Engineer: The target is a bacterial DUF3574 domain-containing protein.

Target sequence: MRRLAPLFILWAIACSSVLYVREQCDTLYFGTARPDGTSVTDAEWRQFVREVIEPHVPGFTQWAAQGEWKGKSEATHIVQIVHSAREQPPIAQMIAEYKQRFAQESVLHVRSIVWLQVR

Starting nanobody: QVQLVESGGGLVQPGGSLRLSCAASRSLSSFWAMGWYRQAPGKERESVASHYSTGSTYYADSVKGRFTISRDNAKNTVYLQMNSLKPEDTAVYYCTTIDRYTGEISWGQGTQVTVSS

Modelled complex:
């Protein structure tokens, strides 16, 4: 009887002292150069975000950047989504829609593991 | 592999209407998105309209107010109603789908739409 009580207390203390939650951080790099020499405009980007990302992702951060690849530079929209493993955003589907809408060959997708606390 | 069969293309005068159909070999509930592409000679392909699993839609600016995407779940069929057609709408129209779980893109063989007097 006493052996179970100490183990239960240790487990309870260990669980209650965890302040950070392990989550996934998906970072998407949406290049804007089109095959015809034009670019994805800011208006077209805002429409994509409103119609494709916002309805499927409860929270995300985005910023504008300049991408460099094999000596070529292009404006790039970066989208970062932090989420639990149980609440997977439809990343492959959003990428597929971007590629079709803007004639893109690829979108860079980086996933990292993060320990998260909202303060 | 999803099979997509388009129909309803043809020759029409400016200002006319056509309705394109796309029959899918699977239930439409298996798709995250269903839509229509077009490609004119010498131009890149462009997305025309999409219907998402959320029920929302997308239309290219060049077709807004003239084209309407819809679906019939019982027939596994997606439609594109094209009104007030212009010569600039002349293209091969392709049906496309995005798989609900994998994001795999599938395309049909295309149907020709020609708008000329």
């Amino acid at each position: 009887m006493r052996r179970l009580a100490p183990l239960f207390i240790l487990w309870a203390i260990a669980c209650s002292s965890v302040l950070y939650v392990r989550e996934q951080c998906d970072t998407l790099y949406f290049g804007t150069a089109r095959p015809d020499g034009t670019s994805v405009t800011d208006a077209e980007w805002r429409q994509f975000v409103r119609e494709v990302i916002e309805p499927h992702v409860p929270g995300f951060t985005q910023w504008a950047a300049q991408g460099e690849w094999k000596g070529k530079s292009e404006a790039t929209h970066i989208v970062q989504i932090v989420h639990s493993a149980r609440e997977q955003p439809p990343i492959a589907q959003m990428i597929a829609e971007y590629k079709q809408r803007f004639a893109q060959e690829s979108v860079l997708h980086v996933r990292s593991i993060v320990w998260l606390q909202v303060r | 592999q999803v099979q997509l069969v388009e129909s309803g293309g043809g020759l029409v005068q400016p200002g006319g209407s056509l309705r394109l159909s796309c029959a899918a070999s699977r239930s439409l509930s298996s798709f995250w998105a269903m839509g229509w592409y077009r490609q004119a000679p010498g131009k890149e392909r462009e997305s025309v309209a999409s219907h998402y699993s959320t029920g929302s839609t997308y239309y290219a600016d060049s077709v807004k107010g003239r084209f309407t995407i819809s679906r019939d779940n019982a027939k596994n069929t997606v439609y594109l109603q094209m009104n007030s057609l212009k010569p600039e709408d002349t293209a091969v129209y392709y049906c496309t789908t995005i798989d609900r779980y994998t994001g795999e893109i599938s395309w049909g063989q295309g149907t020709q739409v020609t708008v000329s007097s």

Analyst: All structures and binding outcomes here are computed predictions, not measurements.

Engineer: Numbering each chain sequentially, what happens with the binder mutations W32->F + R100->S, in CDR1 and CDR3?

Analyst: The design is a far better predicted binder and becomes the parent sequence. The smaller F32 ring keeps target H56, P90 and Q93, trading M94 for V52. Binder position 100 still hydrogen-bonds to target Q93 through its backbone, and binder Y101 now does too. Neither mutation can be credited alone.

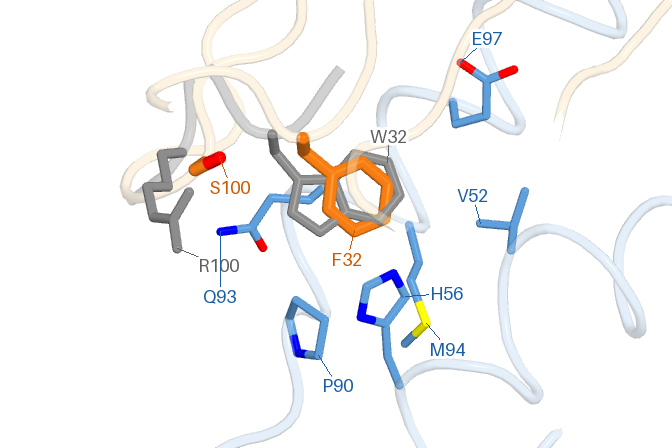
W32->F + R100->S near target V52, H56, P90 and Q93, with old side chains gray, new ones orange and target residues blue. Here and below, any dashes link polar atoms that lie close in one sampled model; some don't hold up in repeat predictions, and the text doesn't count them.

Engineer: What about Y101->F in CDR3?

Analyst: Predicted binding is about the same, so the parent sequence stays. Either residue bonds to target Q93 through its backbone, which may explain why the hydroxyl is dispensable.

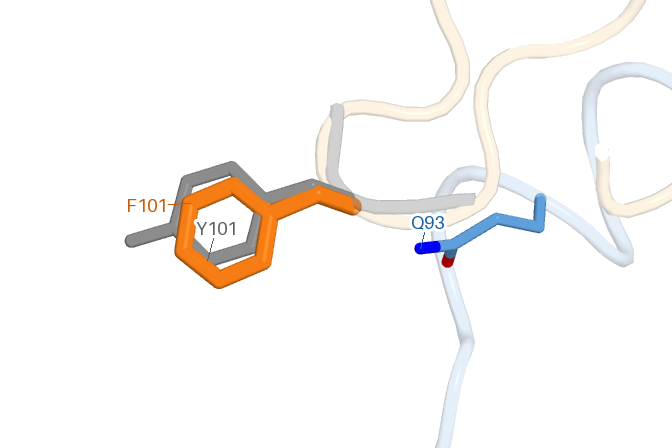
Y101->F beside target Q93.

Engineer: And Y58->D in CDR2?

Analyst: That makes a far poorer predicted binder. The tyrosine lies against target Q47 and R101. Aspartate hydrogen-bonds to the first and forms a salt bridge with the second, but brings its negative charge close to target E51. Repulsion and the missing ring plausibly outweigh the new bonds.

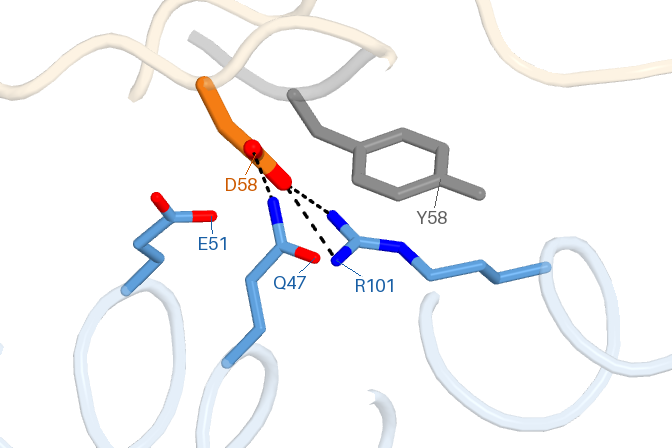
Y58->D among target Q47, E51 and R101.

Engineer: How does F32->Y in CDR1 fare?

Analyst: It is a much poorer predicted binder. Tyrosine gains a hydrogen bond to the backbone of target V52, but loses packing against V52 and P90. This largely nonpolar patch seems to accommodate a hydroxyl badly.

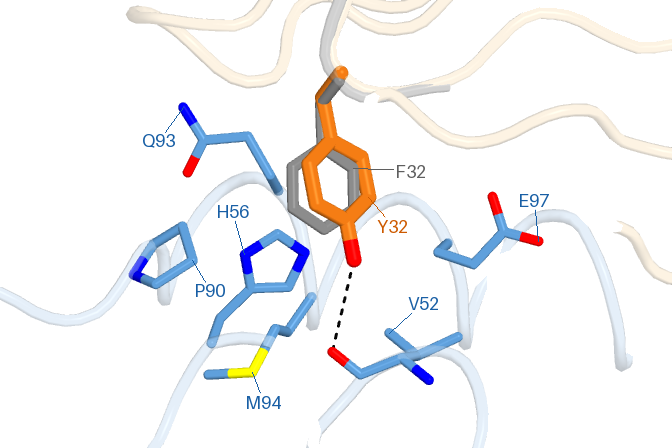
F32->Y with target V52, H56, P90 and Q93.

Engineer: What does I105->Q do in CDR3?

Analyst: It leaves predicted binding essentially unchanged and is not kept. Packing against target A96 and Q100 gives way to a hydrogen bond with Q100, which binder T96 also bonds to. The gains and losses may cancel.

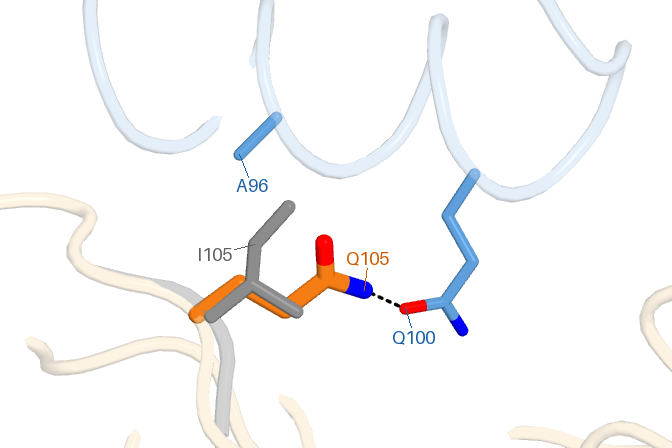
I105->Q beside target A96 and Q100.

Engineer: And T54->S + G103->F, in CDR2 and CDR3?

Analyst: The pair gives a far poorer predicted binder. In the parent sequence, T54 rests on target P55, while G103 only grazes target A92, Q93 and A96. The mutant cannot be placed reliably, so its contacts are unknown. A bulky ring might crowd that helix, but the serine could also contribute.

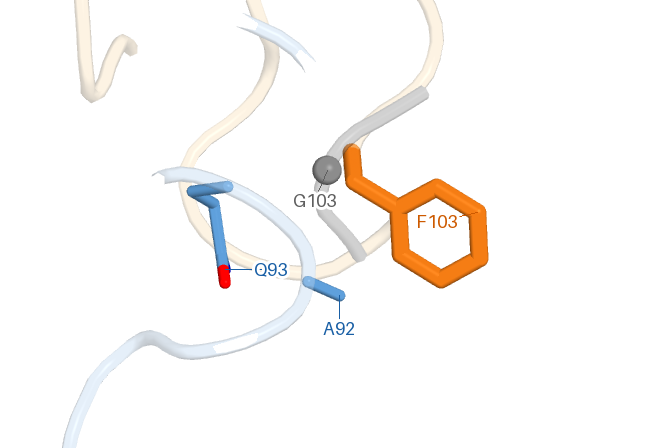
G103->F near target A92 and Q93.

Engineer: What follows from I98->Q in CDR3?

Analyst: A much poorer predicted binder, with no dependable bound arrangement. Isoleucine sits against target Q93, A96 and E97. Although two of those are polar, their carbon stems and the alanine probably offer a surface that suits a hydrophobic partner.

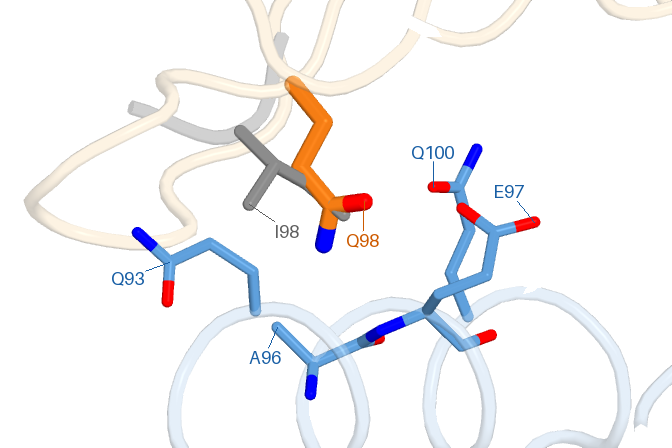
I98->Q with target Q93, A96, E97 and Q100.

Engineer: How about T57->V in CDR2?

Analyst: This is a comparable predicted binder, and the parent sequence stands. Both residues merely brush target E51, so little seems to depend on swapping the hydroxyl for a methyl.

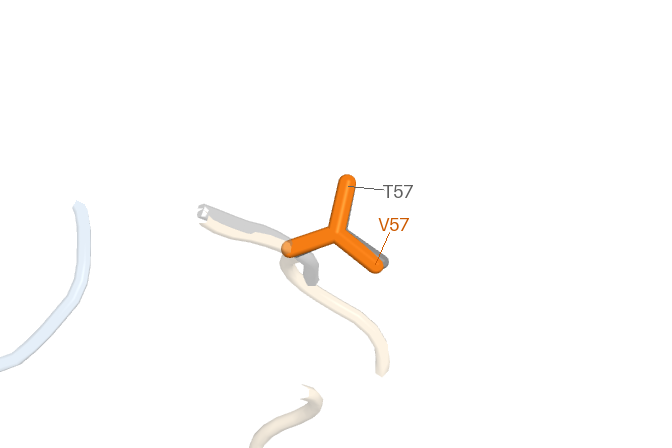
T57->V, with no target residue near enough to draw.

Engineer: What about I98->Q + Y101->S, both in CDR3?

Analyst: Together they make a far poorer predicted binder. The parent sequence has I98 against the target helix and the Y101 backbone bonded to target Q93, whereas this design's placement is uncertain. Since I98->Q alone causes a large drop, it may well account for this one.

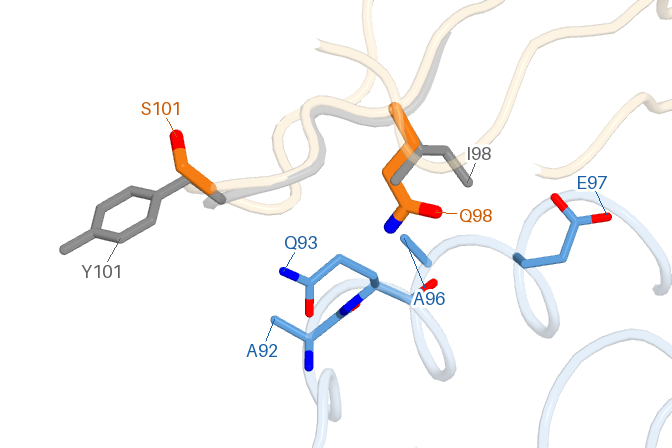
I98->Q + Y101->S laid onto the earlier design's pose, near target A92, Q93, A96 and E97.

Engineer: And Y58->F in CDR2 with a CDR3 mutation, as Y58->F + Y101->W?

Analyst: The result is a much poorer predicted binder. F58 still meets target Q47 and R101 and adds E51, while W101 retains the backbone bond to target Q93. The contacts do not explain the drop, and neither mutation is isolated.

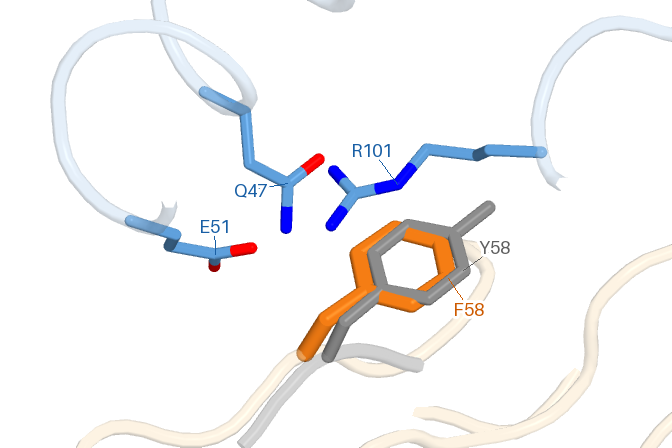
Y58->F among target Q47, E51 and R101.

Engineer: What comes of Y59->I + T96->I, in CDR2 and CDR3?

Analyst: Predicted binding hardly moves, and neither is carried forward. Position 59 loses its faint contact with target Q47. I96 now presses against target Q100 while binder I105 ceases to, so one contact may simply replace another.

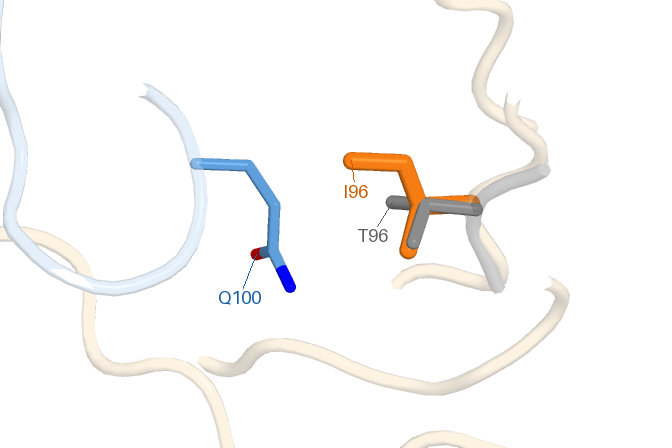
T96->I beside target Q100.

Engineer: How does T54->R in CDR2 fare?

Analyst: It is a better predicted binder and becomes the parent sequence. Threonine lies against target P55, whereas arginine covers both P55 and H56. No salt bridge appears, so its reach may matter more than its charge. Elsewhere, binder S53 gains a hydrogen bond to target H56, binder Y37 gains one to the backbone of target R101, and binder Y52 meets target E51.

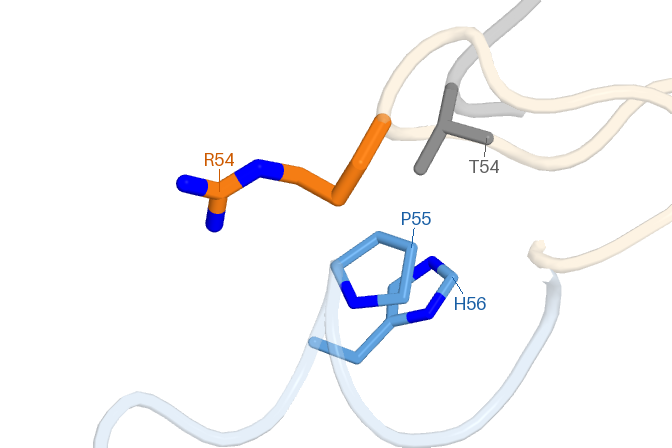
T54->R beside target P55 and H56.

Engineer: What does D99->Q in CDR3 do on that background?

Analyst: It yields a poorer predicted binder. Both residues only skim target Q93, so the contacts leave the loss unexplained.

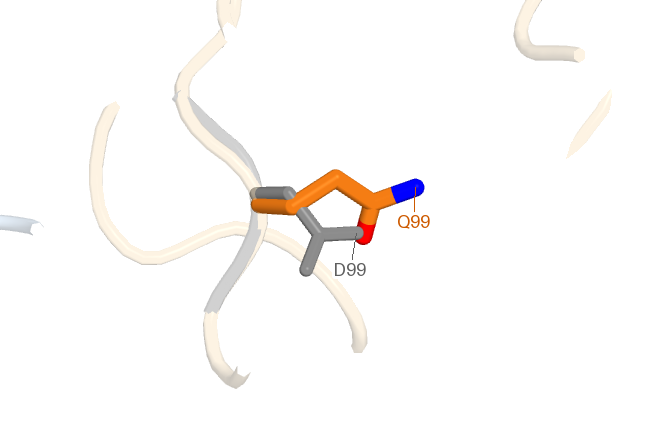
D99->Q, with no target residue within drawing range.

Engineer: And Y52->F + I98->V, in CDR2 and CDR3?

Analyst: This design is a far poorer predicted binder. Without its hydroxyl, binder residue 52 loses hydrogen bonds to target E97 and R101, and its packing against E51 goes too. The shorter V98 keeps target Q93 but loses A96 and E97. Binder E44 also ends up near the like-charged target D36. Any of these could contribute.

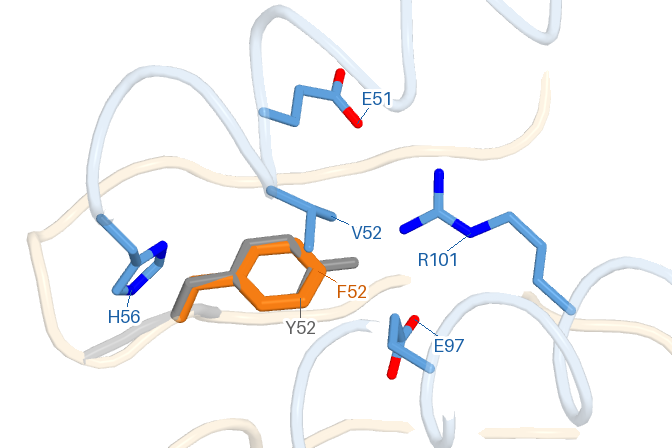
Y52->F with target E51, V52, H56, E97 and R101.

Engineer: What about F32->H + I105->D, in CDR1 and CDR3?

Analyst: A much poorer predicted binder results, with no trustworthy placement. In the parent sequence, F32 nestles among target V52, H56, P90, Q93 and M94, and I105 lies on target A96 and Q100. Making both polar probably sacrifices hydrophobic packing, though their shares cannot be separated.

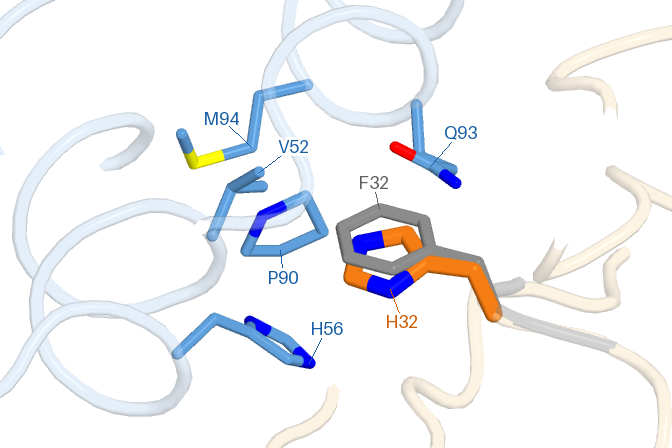
F32->H laid onto the earlier design's pose, among target V52, H56, P90, Q93 and M94.

Engineer: How about I105->V in CDR3?

Analyst: It is neither a better nor a poorer predicted binder, so isoleucine stays. Valine keeps target Q100 and gives up A96, suggesting that this position need not reach the alanine.

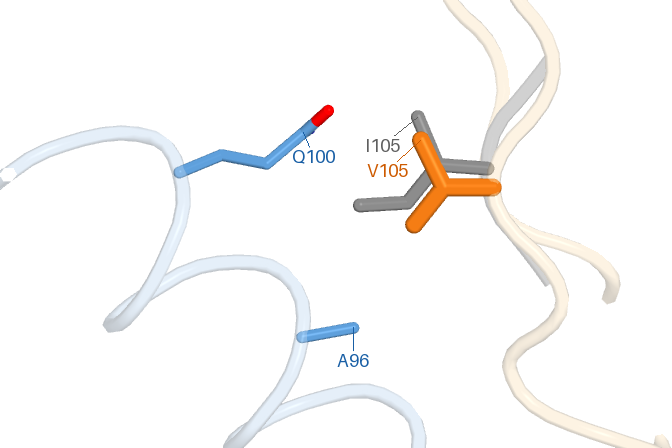
I105->V beside target A96 and Q100.

Engineer: What happens with A33->S in CDR1?

Analyst: The design is a poorer predicted binder. Alanine and serine both have only marginal contact with target E97, which offers no clear reason.

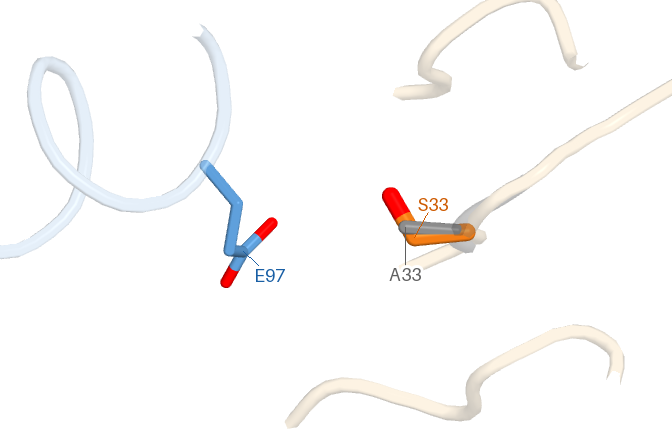
A33->S near target E97.

Engineer: And G103->S + I105->F, both in CDR3?

Analyst: They give a better predicted binder and are carried forward. S103 settles against target A92 and Q93, which glycine scarcely reaches, and F105 keeps target Q100 while losing A96. Hydrogen bonds from the binder's Y101 backbone to target Q93 and from binder W107 to target Q100 disappear. A closer fit may compensate, but either mutation could be responsible.

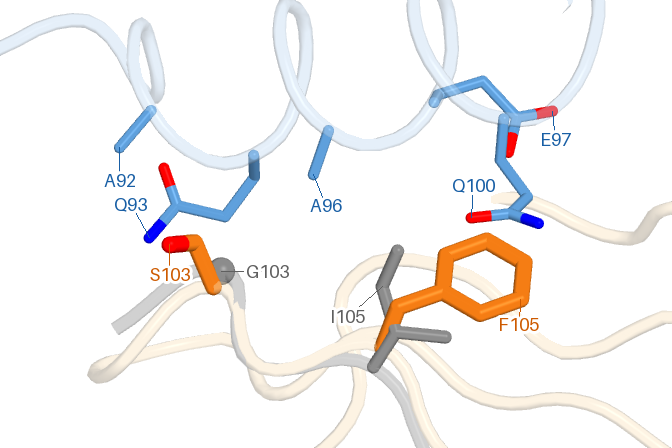
G103->S + I105->F with target A92, Q93, A96, E97 and Q100.

Engineer: Which design comes out best overall?

Analyst: The one carrying W32->F + T54->R + R100->S + G103->S + I105->F. It is a far better predicted binder than the starting nanobody, and its interface is modelled with confidence.

Final sequence: QVQLVESGGGLVQPGGSLRLSCAASRSLSSFFAMGWYRQAPGKERESVASHYSRGSTYYADSVKGRFTISRDNAKNTVYLQMNSLKPEDTAVYYCTTIDSYTSEFSWGQGTQVTVSS

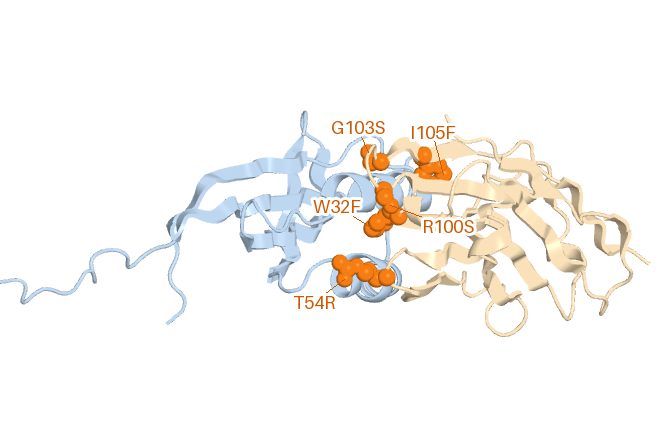
The whole final complex, with the target pale blue, the binder pale orange and side chains that differ from the start as orange spheres.

Engineer: What does this target want from a binder?

Analyst: The predictions favor close packing on a mostly helical surface, supported by hydrogen bonds. Binder position 32 does best with phenylalanine, among target V52, H56, P90, Q93 and M94. Position 98 favors hydrophobic isoleucine against target Q93, A96 and E97. The binder's tyrosines at 52 and 58 appear worth keeping, the first bonding to target E97 and R101, the second lying across target Q47, E51 and R101.

Around that center, the predictions favor a long arginine at binder position 54, over target P55 and H56, and serine at 103 paired with phenylalanine at 105. Binder S100 holds target Q93 through its backbone, while framework Y37 and W107 rest against target Q100. Position 105 is fairly tolerant, accepting glutamine or valine.

They disfavor polar replacements at binder positions 32 and 98, an acid at 58 beside target E51, and possibly bulk at 103. Binder A33 and D99 are best retained despite their faint contacts. An added hydrogen bond or salt bridge is no assurance of better predicted binding, especially when it costs packing.